The target here is a phage head morphogenesis domain-containing protein from the Pseudomonas syringae group, and the sequence shown may be only one domain of it. The binder is a nanobody, a small single-domain antibody. Everything below, structures and outcomes alike, was computed by a model that judges predicted interfaces; nothing was measured at the bench.

Target sequence: MKRELDLKTQVSDEELNAMRMRNLEADIAEYSRLGFEVLYMHLSGLSSVSRRSHVERSGELFTGQEMIDWWSREENSVACRCSFAAVMVDQDGKPRSELLVTRVRQARDKWLAG

Starting nanobody: QVQLQESGGGLVQAGGSLRLSCAASGSISGIRSTGWYRQAPGKLRELVAAIMSSGFTKYADSVKGRFTISRDNAKNTVYLQMNSLKAEDTAVYYCNAFKSRGYDTDDYWGQGTQVTVSS

A model of the two together, with the target as the first chain:
Amino acid sequence: MKRELDLKTQVSDEELNAMRMRNLEADIAEYSRLGFEVLYMHLSGLSSVSRRSHVERSGELFTGQEMIDWWSREENSVACRCSFAAVMVDQDGKPRSELLVTRVRQARDKWLAG
Amino acid sequence: QVQLQESGGGLVQAGGSLRLSCAASGSISGIRSTGWYRQAPGKLRELVAAIMSSGFTKYADSVKGRFTISRDNAKNTVYLQMNSLKAEDTAVYYCNAFKSRGYDTDDYWGQGTQVTVSS
Repeated sequence: MKRELDLKTQVSDEELNAMRMRNLEADIAEYSRLGFEVLYMHLSGLSSVSRRSHVERSGELFTGQEMIDWWSREENSVACRCSFAAVMVDQDGKPRSELLVTRVRQARDKWLAG
Repeated sequence: QVQLQESGGGLVQAGGSLRLSCAASGSISGIRSTGWYRQAPGKLRELVAAIMSSGFTKYADSVKGRFTISRDNAKNTVYLQMNSLKAEDTAVYYCNAFKSRGYDTDDYWGQGTQVTVSS
């Protein structure tokens, strides 16, 4: 009874990652279908319990497949609360607006320094 | 399920303007994009403009600078402002919403509204 009730009130790392992956895959498909040139920025919450290796990714840009591959590995997805945002890029992969990327990287660098 | 109600089509002189509206109702949570497509007689349906839930917009090359897509989130309505209309813009315009929920994906379409541009 108590163990079953606890399971009903908890969302597992597997369930959280599945939802994140479905959202990522849906966005990848729709941006591609509509012809957007995008990369995906990794986003850490930058909390006191964030893993350093995940924080180091924050503000960096990846292809959709790179993001899928990374979260497909259990060592990366377990206890991970990171998210992502699409960033429009030119054909060389450079962000069309650097404001958000710069702000995210600045926040990351402050966390790492301190 | 999503219902899309289009309005604003009609007959207009070349160089004129029209504003199309697409009001969405029903189970609208999970809509990833809303857009306008058009189909002229004997041609394939083509994208005119789309707006992502993120706010990013995309336009067909043939309409850039003349058409503007926008969204009113309070009314769940997407607009297509069509300026400097040309004869080649004559078509049936369809509203589309792409919805993704879990592993299920669906496209929803309006019934279409006729836009006719006379010279």

Residues are numbered sequentially along each chain as shown, so the nanobody numbers won't match the usual antibody schemes.

The site on the target is mostly helical, running from Met19 to Leu34. Next to it sit a loop, Gly35 and Phe36, and a strand, Ala86 to Met88. It mixes charge (Arg22, Glu25, Asp27, Glu30, Arg33) with greasy and aromatic surface (Leu34, Tyr31, Phe36, Met88).

In the starting model, the nanobody's CDR1 covered the charged helix: Arg32 paired with the target's Asp27 and hydrogen-bonded to Asn23, while Ser33 hydrogen-bonded to Glu30. CDR2 lay over the greasy part, with Ala50, Met52, Ser54, Phe56 and Lys58 all in contact. CDR3 added Phe98 against Glu30 and Tyr103 against Arg22. In what follows, "the reference" means the best design so far, beginning with this one.

**Design 1: serine 54 to threonine**

Ser54 is in CDR2, where it hydrogen-bonded to the target's Tyr31. The mutation keeps the hydroxyl and adds a methyl group.

In the Ser54Thr variant, the bond with the target was predicted to be weaker than in the reference, which stayed unchanged. The model gave no trustworthy placement for Thr54, so its contacts can't be read. The extra methyl may be hard to fit beside Tyr31.

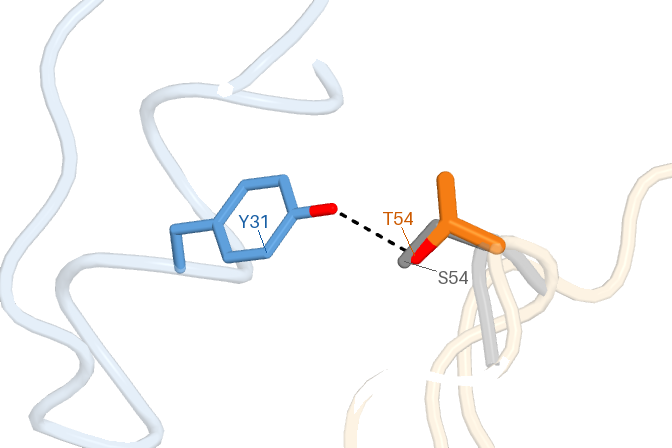
Close-up of serine 54 to threonine, with the old side chain in gray, the new one in orange and the target's Tyr31 in blue. The close-ups each come from a single predicted structure, whose polar contacts are dashed; the text counts only contacts that most of the models share.

**Design 2: phenylalanine 56 to isoleucine, lysine 58 to isoleucine**

Both residues are in CDR2. Phe56 packed against the target's Tyr31, Phe36, Ala86 and Met88. Lys58 lay against Phe36 and hydrogen-bonded to the backbone of Gly35.

Should these two mutations be adopted together, the target would be held much more weakly, by the model's prediction. The reference stayed put. Neither isoleucine could be placed reliably. The pair removes an aromatic ring and a charged, hydrogen-bonding side chain, and either loss could plausibly hurt; the design can't say which mattered more.

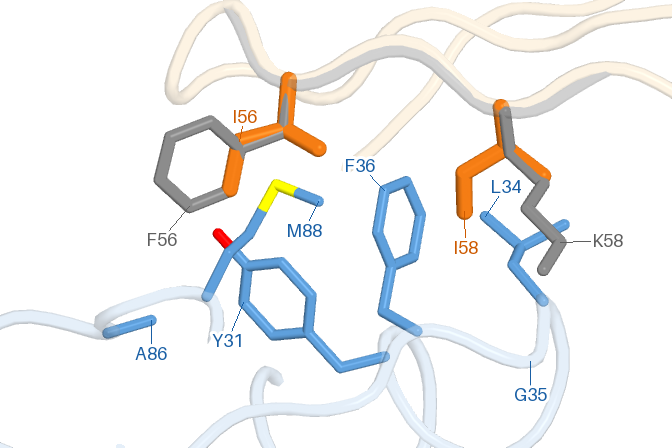
Close-up of phenylalanine 56 to isoleucine and lysine 58 to isoleucine, laid onto the earlier design's pose, with the target's Tyr31, Leu34, Gly35, Phe36, Ala86 and Met88.

**Design 3: arginine 32 to histidine, threonine 57 to leucine**

Arg32, in CDR1, formed a salt bridge with the target's Asp27, hydrogen-bonded to Asn23 and packed on Asn23 and Ala26. Thr57, in CDR2, only grazed Phe36.

The double variant was built from the reference. Toward the target, it was predicted to be much the weaker binder, so it was not carried forward. The modelled positions of His32 and Leu57 were too uncertain to interpret. Histidine is shorter than arginine and often uncharged, which would suit Asp27 less well, but the leucine changed too and the blame can't be divided.

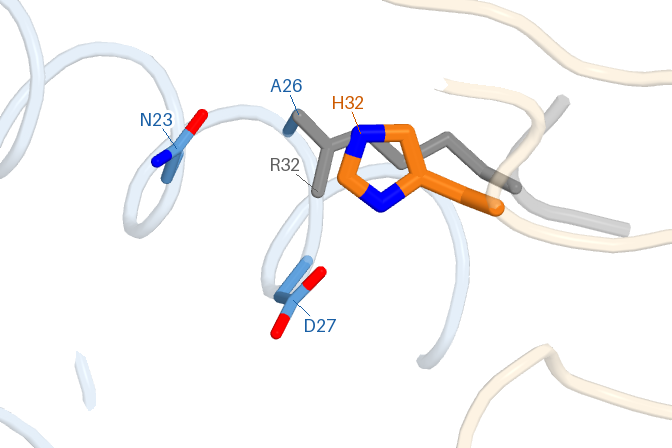
Close-up of arginine 32 to histidine, with the target's Asn23, Ala26 and Asp27.

**Design 4: phenylalanine 56 to tyrosine**

This mutation returned to Phe56, still packed on the target's Tyr31, Phe36, Ala86 and Met88. It keeps the ring and adds a hydroxyl.

In the Phe56Tyr variant, the bond with the target was predicted to be stronger than in the reference, and this design became the new reference. Tyr56 still packed on Tyr31, Phe36 and Met88, touched Val87 as well, and its side chain hydrogen-bonded to the backbone of Ala86 and Met88. The likely gain is polar: the hydroxyl adds hydrogen bonds while the ring keeps its packing.

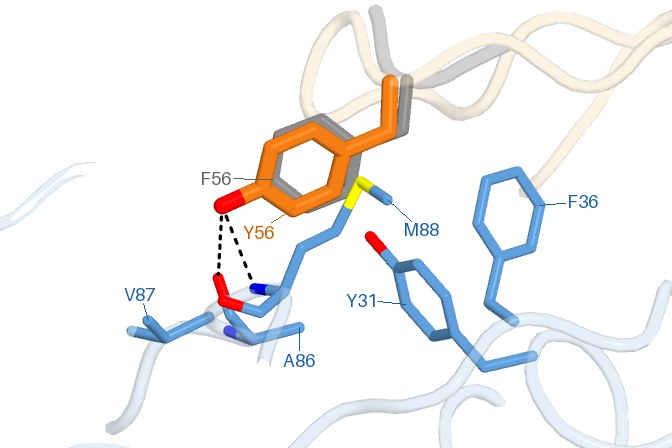
Close-up of phenylalanine 56 to tyrosine, with the target's Tyr31, Phe36, Ala86, Val87 and Met88.

**Design 5: phenylalanine 98 to valine**

Phe98 is in CDR3 and packed on the target's Glu30. Valine is much smaller and has no ring.

Should phenylalanine 98 to valine be adopted, the target would be held more tightly, according to the prediction. The mutation was kept in the new reference. Val98 still packed on Glu30, the same partner as before, so the contacts don't explain the gain.

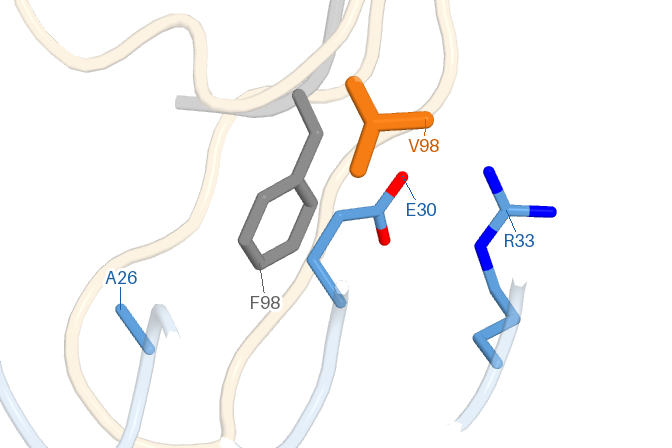
Close-up of phenylalanine 98 to valine, with the target's Ala26, Glu30 and Arg33.

**Design 6: alanine 50 to proline, arginine 101 to leucine**

Ala50, in CDR2, packed on the target's Leu34. Arg101, in CDR3, had no lasting contact with the target.

This double variant was built from the reference. Toward the target, it was predicted to be the stronger binder, and both mutations went into the new reference. Pro50 packed on Leu34 and also Phe36, while Leu101 reached Met19, Arg22 and Asn23. A hydrogen bond from the nanobody's Tyr37 to the target's Arg33 disappeared. The added greasy contact probably outweighs that loss, though the two mutations can't be credited separately.

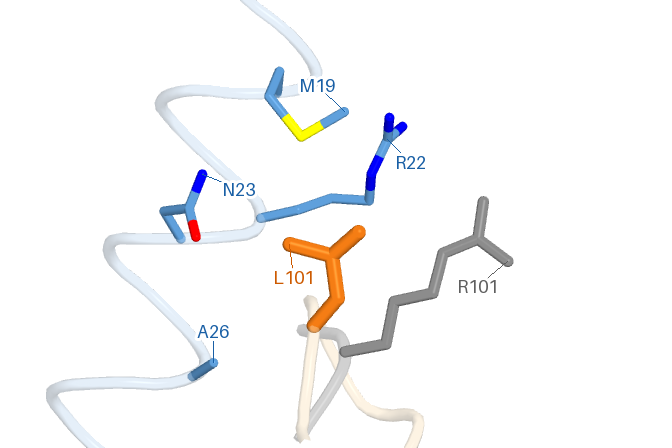
Close-up of arginine 101 to leucine, with the target's Met19, Arg22, Asn23 and Ala26.

**Design 7: proline 50 to isoleucine**

Pro50 now packed on the target's Leu34 and Phe36. Isoleucine is also greasy, but bulkier and without the ring.

In the Pro50Ile variant, the bond with the target was predicted to be far weaker than in the reference, which was retained. Ile50 kept Leu34 but lost Phe36. Nearby, Tyr56 lost its hydrogen bond to the backbone of Ala86, Lys58 stopped packing on Gly35, and Leu101 left Met19; a new hydrogen bond from Lys58 to the backbone of Leu34 did not make up for it. The bulkier side chain may disturb its neighbors.

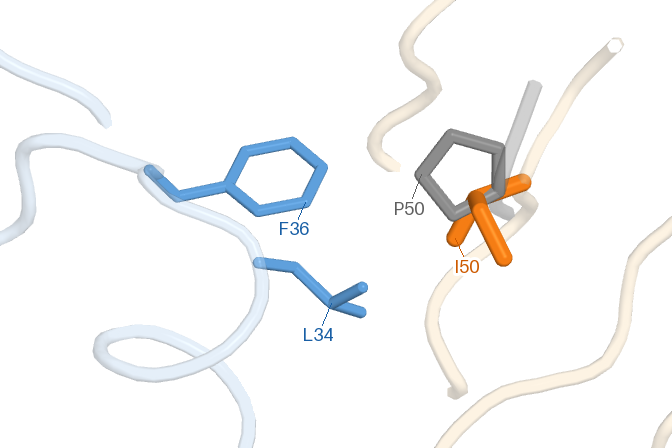
Close-up of proline 50 to isoleucine, with the target's Leu34 and Phe36.

**Design 8: serine 54 to isoleucine, serine 100 to glycine**

Ser54 hydrogen-bonded to the target's Tyr31. Ser100, in CDR3, made only marginal contact with Ala26.

Should this pair be adopted, the target would be held much more weakly, the model predicted. The reference did not change. The nanobody shifted on the target: Ile54 merely brushed Met88, Gly100 had no lasting contact, Arg32 lost its hydrogen bond to Asn23, and Ser33 lost its bond to Glu30. New contacts, including Tyr56 on Arg96, didn't compensate. Isoleucine can't replace the serine's hydrogen bond, which may contribute, but the glycine is not ruled out.

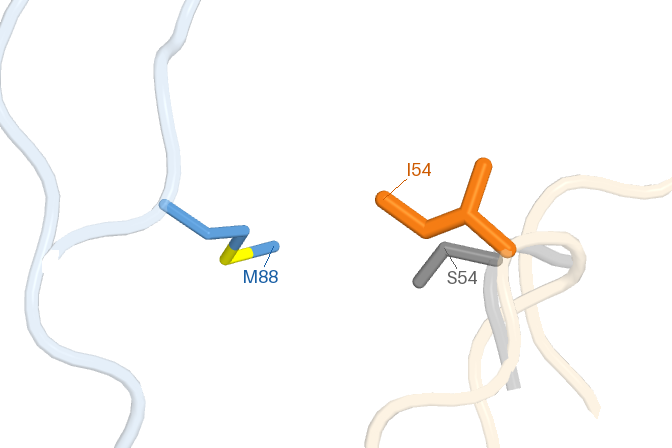
Close-up of serine 54 to isoleucine, with the old binder laid onto the new pose and the target's Met88.

**Design 9: lysine 58 to phenylalanine**

Lys58 packed on the target's Gly35 and Phe36 in the reference. The mutation swaps a long, charged chain for an aromatic ring.

The Lys58Phe variant was built from the reference. Toward the target, it was predicted to be by far the weaker binder, and it was dropped. Phe58 still touched Phe36 but not Gly35. The nanobody also shifted, and Leu101 lost Met19, Arg22 and Asn23. A rigid ring probably fits here less easily than flexible lysine.

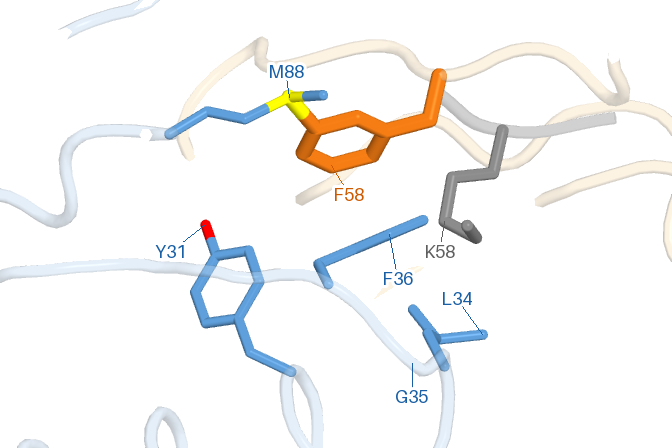
Close-up of lysine 58 to phenylalanine, with the target's Tyr31, Leu34, Gly35, Phe36 and Met88.

**Design 10: methionine 52 to tryptophan**

Met52 is in CDR2 and packed on the target's Glu30, Tyr31 and Phe36. Tryptophan is larger and more rigid.

In the Met52Trp variant, the bond with the target was predicted to be far weaker than in the reference, which stood. Trp52 had no dependable modelled position. Its size is the likeliest problem at a spot already in contact with three residues.

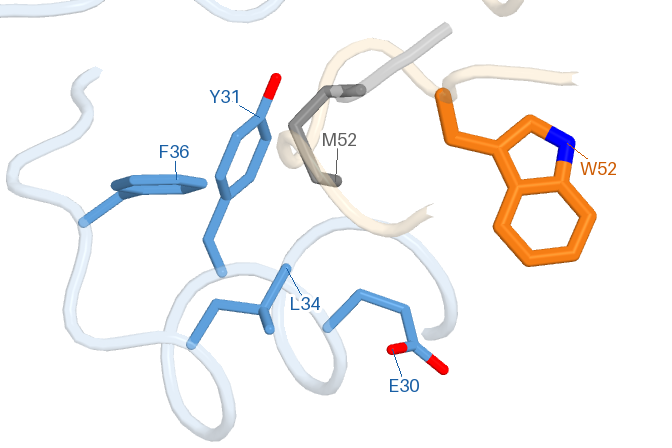
Close-up of methionine 52 to tryptophan, with the target's Glu30, Tyr31, Leu34 and Phe36.

**Design 11: arginine 32 to glycine, lysine 58 to tyrosine**

In the reference, Arg32 bridged to the target's Asp27, hydrogen-bonded to Asn23 and packed on Ala26, Asp27 and Glu30. Lys58 packed on Gly35 and Phe36.

Should both mutations be adopted, the target would be held far more weakly, by prediction. The reference was left alone. Neither new residue was placed with any certainty. Glycine has no side chain to pair with Asp27, a probable cost, though the tyrosine may share the blame.

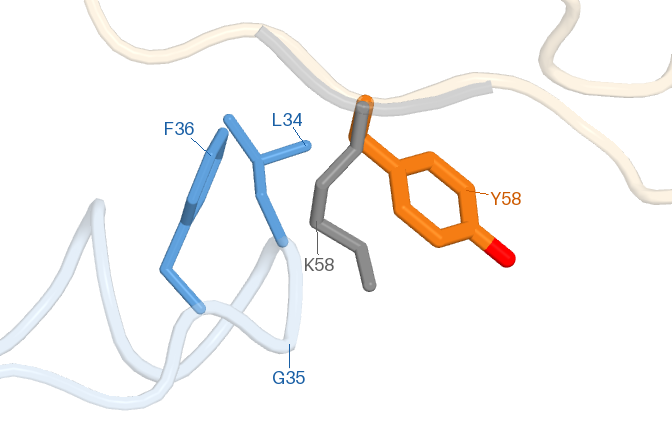
Close-up of lysine 58 to tyrosine, laid onto the earlier design's pose, with the target's Leu34, Gly35 and Phe36.

**Design 12: arginine 32 to phenylalanine, tyrosine 56 to lysine**

Arg32 held the same acidic patch. Tyr56 packed on the target's Tyr31, Phe36, Val87 and Met88 and hydrogen-bonded to the backbone of Ala86 and Met88.

The double variant was built from the reference. Toward the target, it was predicted to be much the weaker binder, and neither mutation was kept. The model left both new side chains unresolved. One mutation removes a positive charge facing Asp27 and the other an aromatic ring; their effects can't be separated.

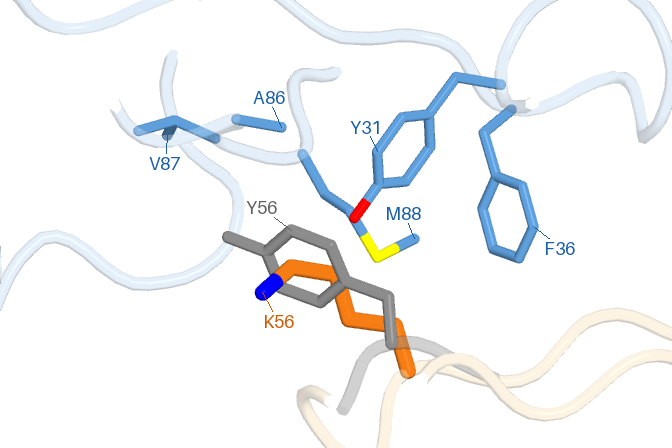
Close-up of tyrosine 56 to lysine, with the target's Tyr31, Phe36, Ala86, Val87 and Met88.

**Design 13: proline 50 to tryptophan**

Pro50 packed on the target's Leu34 and Phe36. This mutation puts the largest natural side chain there.

In the Pro50Trp variant, the bond with the target was predicted to be far weaker than in the reference, which was kept. No reliable contacts could be read for Trp50. As with isoleucine, too much bulk is the plain suspicion.

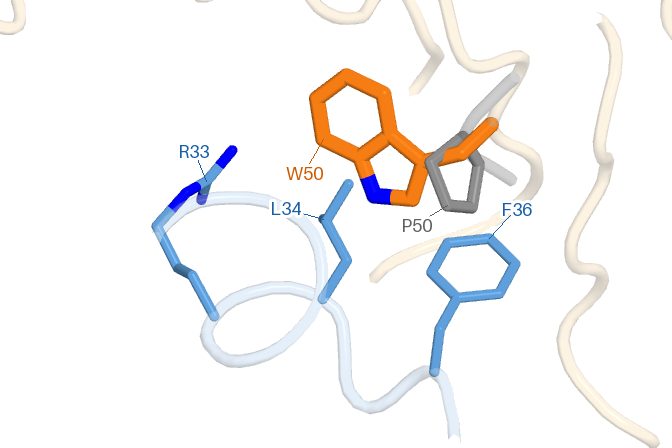
Close-up of proline 50 to tryptophan, with the target's Arg33, Leu34 and Phe36.

**Design 14: serine 33 to alanine**

Ser33, in CDR1, packed on and hydrogen-bonded to the target's Glu30. Alanine removes only the hydroxyl.

Should serine 33 to alanine be adopted, the target would be held much more weakly, the model predicted. The reference stayed the same. Ala33 had only slight contact with Leu34, and Leu101 lost all three of its partners. The missing hydrogen bond to Glu30 is the likely start of the trouble.

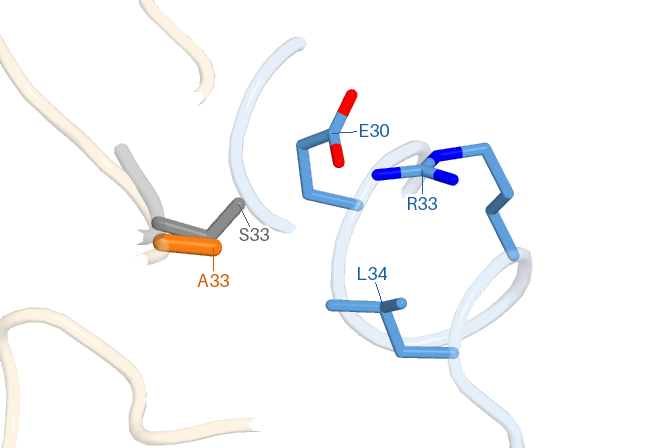
Close-up of serine 33 to alanine, with the target's Glu30, Arg33 and Leu34.

**Design 15: leucine 101 to methionine**

Leu101 packed on the target's Met19, Arg22 and Asn23. Methionine is also greasy, but longer and more flexible.

The Leu101Met variant was built from the reference. Toward the target, it was predicted to be neither clearly stronger nor clearly weaker, so the reference kept leucine. Met101 held Arg22 and Asn23 but lost Met19, while Tyr37 regained its hydrogen bond to Arg33. These changes may roughly cancel.

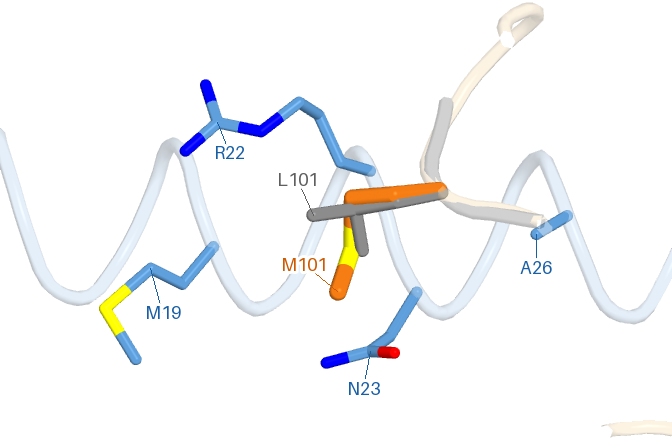
Close-up of leucine 101 to methionine, with the target's Met19, Arg22, Asn23 and Ala26.

**Design 16: arginine 32 to isoleucine, serine 33 to phenylalanine**

These CDR1 neighbors held the target's acidic side: Arg32 through Asn23, Ala26, Asp27 and Glu30, Ser33 through Glu30.

In this double variant, the bond with the target was predicted to be far weaker than in the reference, which remained in place. Neither replacement settled into a believable position. Two greasy side chains replace a charge and a hydroxyl facing acidic residues, a likely mismatch, but not one that can be pinned on either alone.

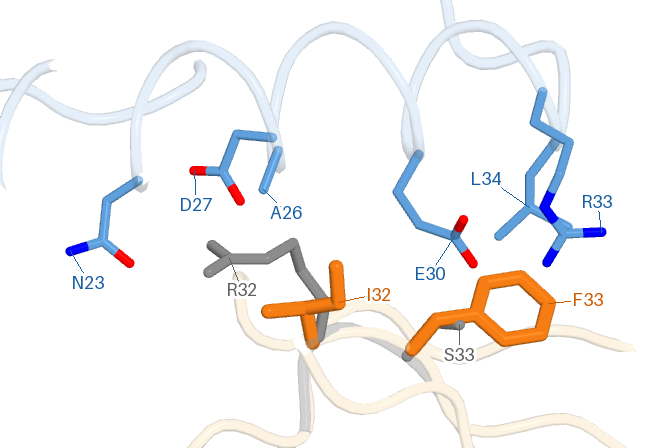
Close-up of arginine 32 to isoleucine and serine 33 to phenylalanine, laid onto the earlier design's pose, with the target's Asn23, Ala26, Asp27, Glu30, Arg33 and Leu34.

**Design 17: arginine 32 to histidine**

This time histidine 32 was tested alone, against the same arginine contacts with the target's Asn23, Ala26, Asp27 and Glu30.

Should arginine 32 to histidine be adopted, the target would be held much more weakly, by prediction. The reference was not replaced. His32 packed on Ala26 and hydrogen-bonded to Asp27, but the salt bridge and the bond to Asn23 were gone. Leu101 also lost its contacts, despite gains at Tyr37 and Leu47. Histidine's shorter, less reliably charged side chain is probably a poor substitute.

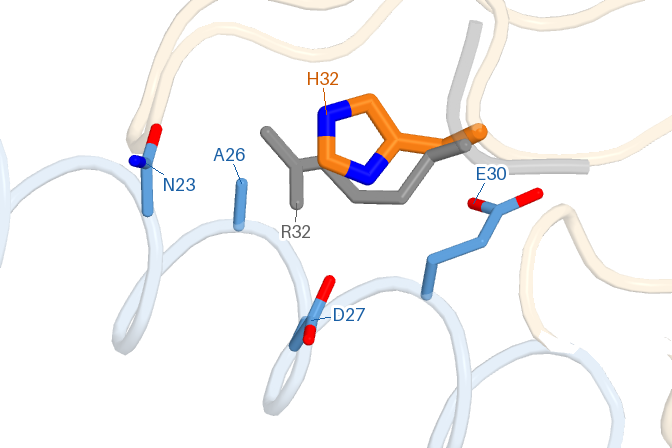
Close-up of arginine 32 to histidine, with the target's Asn23, Ala26, Asp27 and Glu30.

**Design 18: serine 33 to glycine**

Ser33 still packed on and hydrogen-bonded to the target's Glu30. Glycine removes the side chain entirely.

The Ser33Gly variant was built from the reference. Toward the target, it was predicted to be much the weaker binder, and the reference held. Gly33 had no lasting contact, and Leu101 lost Met19 and Asn23. Tyr37 and Leu47 gained contacts, without rescuing the design. Losing the hydroxyl again fits the result.

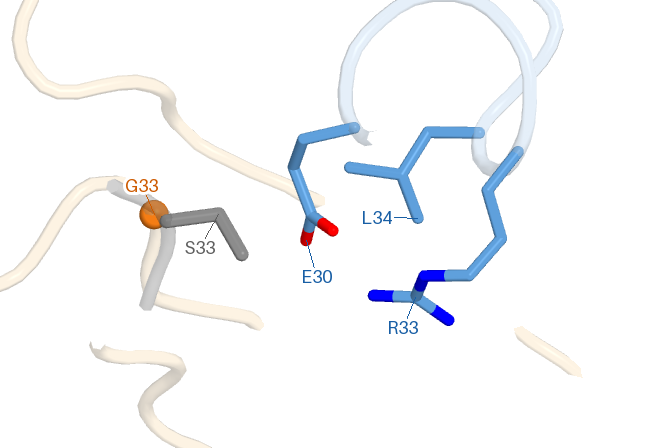
Close-up of serine 33 to glycine, with the target's Glu30, Arg33 and Leu34.

**Where it ended up**

The best design was the one from design 6, carrying Pro50, Tyr56, Val98 and Leu101. It was predicted to bind far more strongly than the starting nanobody.

Final nanobody: QVQLQESGGGLVQAGGSLRLSCAASGSISGIRSTGWYRQAPGKLRELVAPIMSSGYTKYADSVKGRFTISRDNAKNTVYLQMNSLKAEDTAVYYCNAVKSLGYDTDDYWGQGTQVTVSS

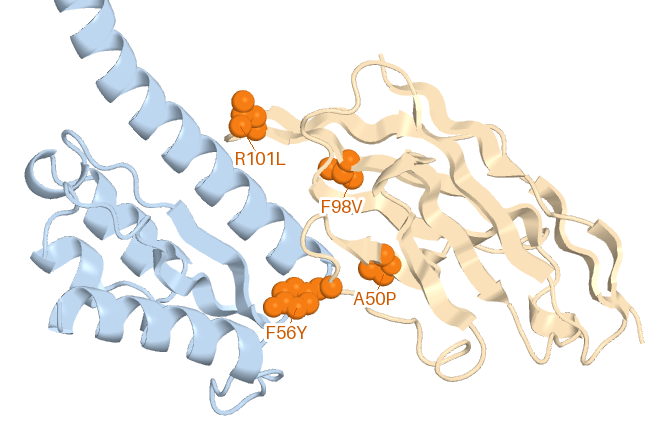
The whole final complex, with the target in pale blue, the binder in pale orange and the side chains that differ from the start shown as orange spheres.

**What this target wants from a binder**

The predictions favor a positive, long side chain at position 32, facing the target's Asp27 and Asn23. Arginine did this best; histidine alone was far worse, and glycine, phenylalanine and isoleucine failed in pairs with other mutations. At 33 they favor a small hydroxyl side chain for Glu30, since alanine and glycine each cost a lot.

Over the greasy patch, position 56 wants an aromatic ring with a hydroxyl, to pack on Tyr31 and Phe36 and bond to the strand's backbone. Position 50 wants something compact: proline came in with a winning pair, while isoleucine and tryptophan were far worse. Methionine at 52 looks better than tryptophan, and serine at 54 better than threonine, with isoleucine there doubtful because it was tested in a pair. Lysine at 58 is best left alone; phenylalanine was far worse, and isoleucine and tyrosine fared badly in company.

In CDR3, a greasy, unbranched or modestly branched chain at 101 suits Arg22 and Asn23, with leucine and methionine about equal. Valine at 98 was favored over phenylalanine, for reasons the contacts don't show. Above all, the predictions warn against extra bulk in CDR2 and against losing the polar contacts of CDR1: several of those mutations also cost Leu101 its grip at the far end of the site.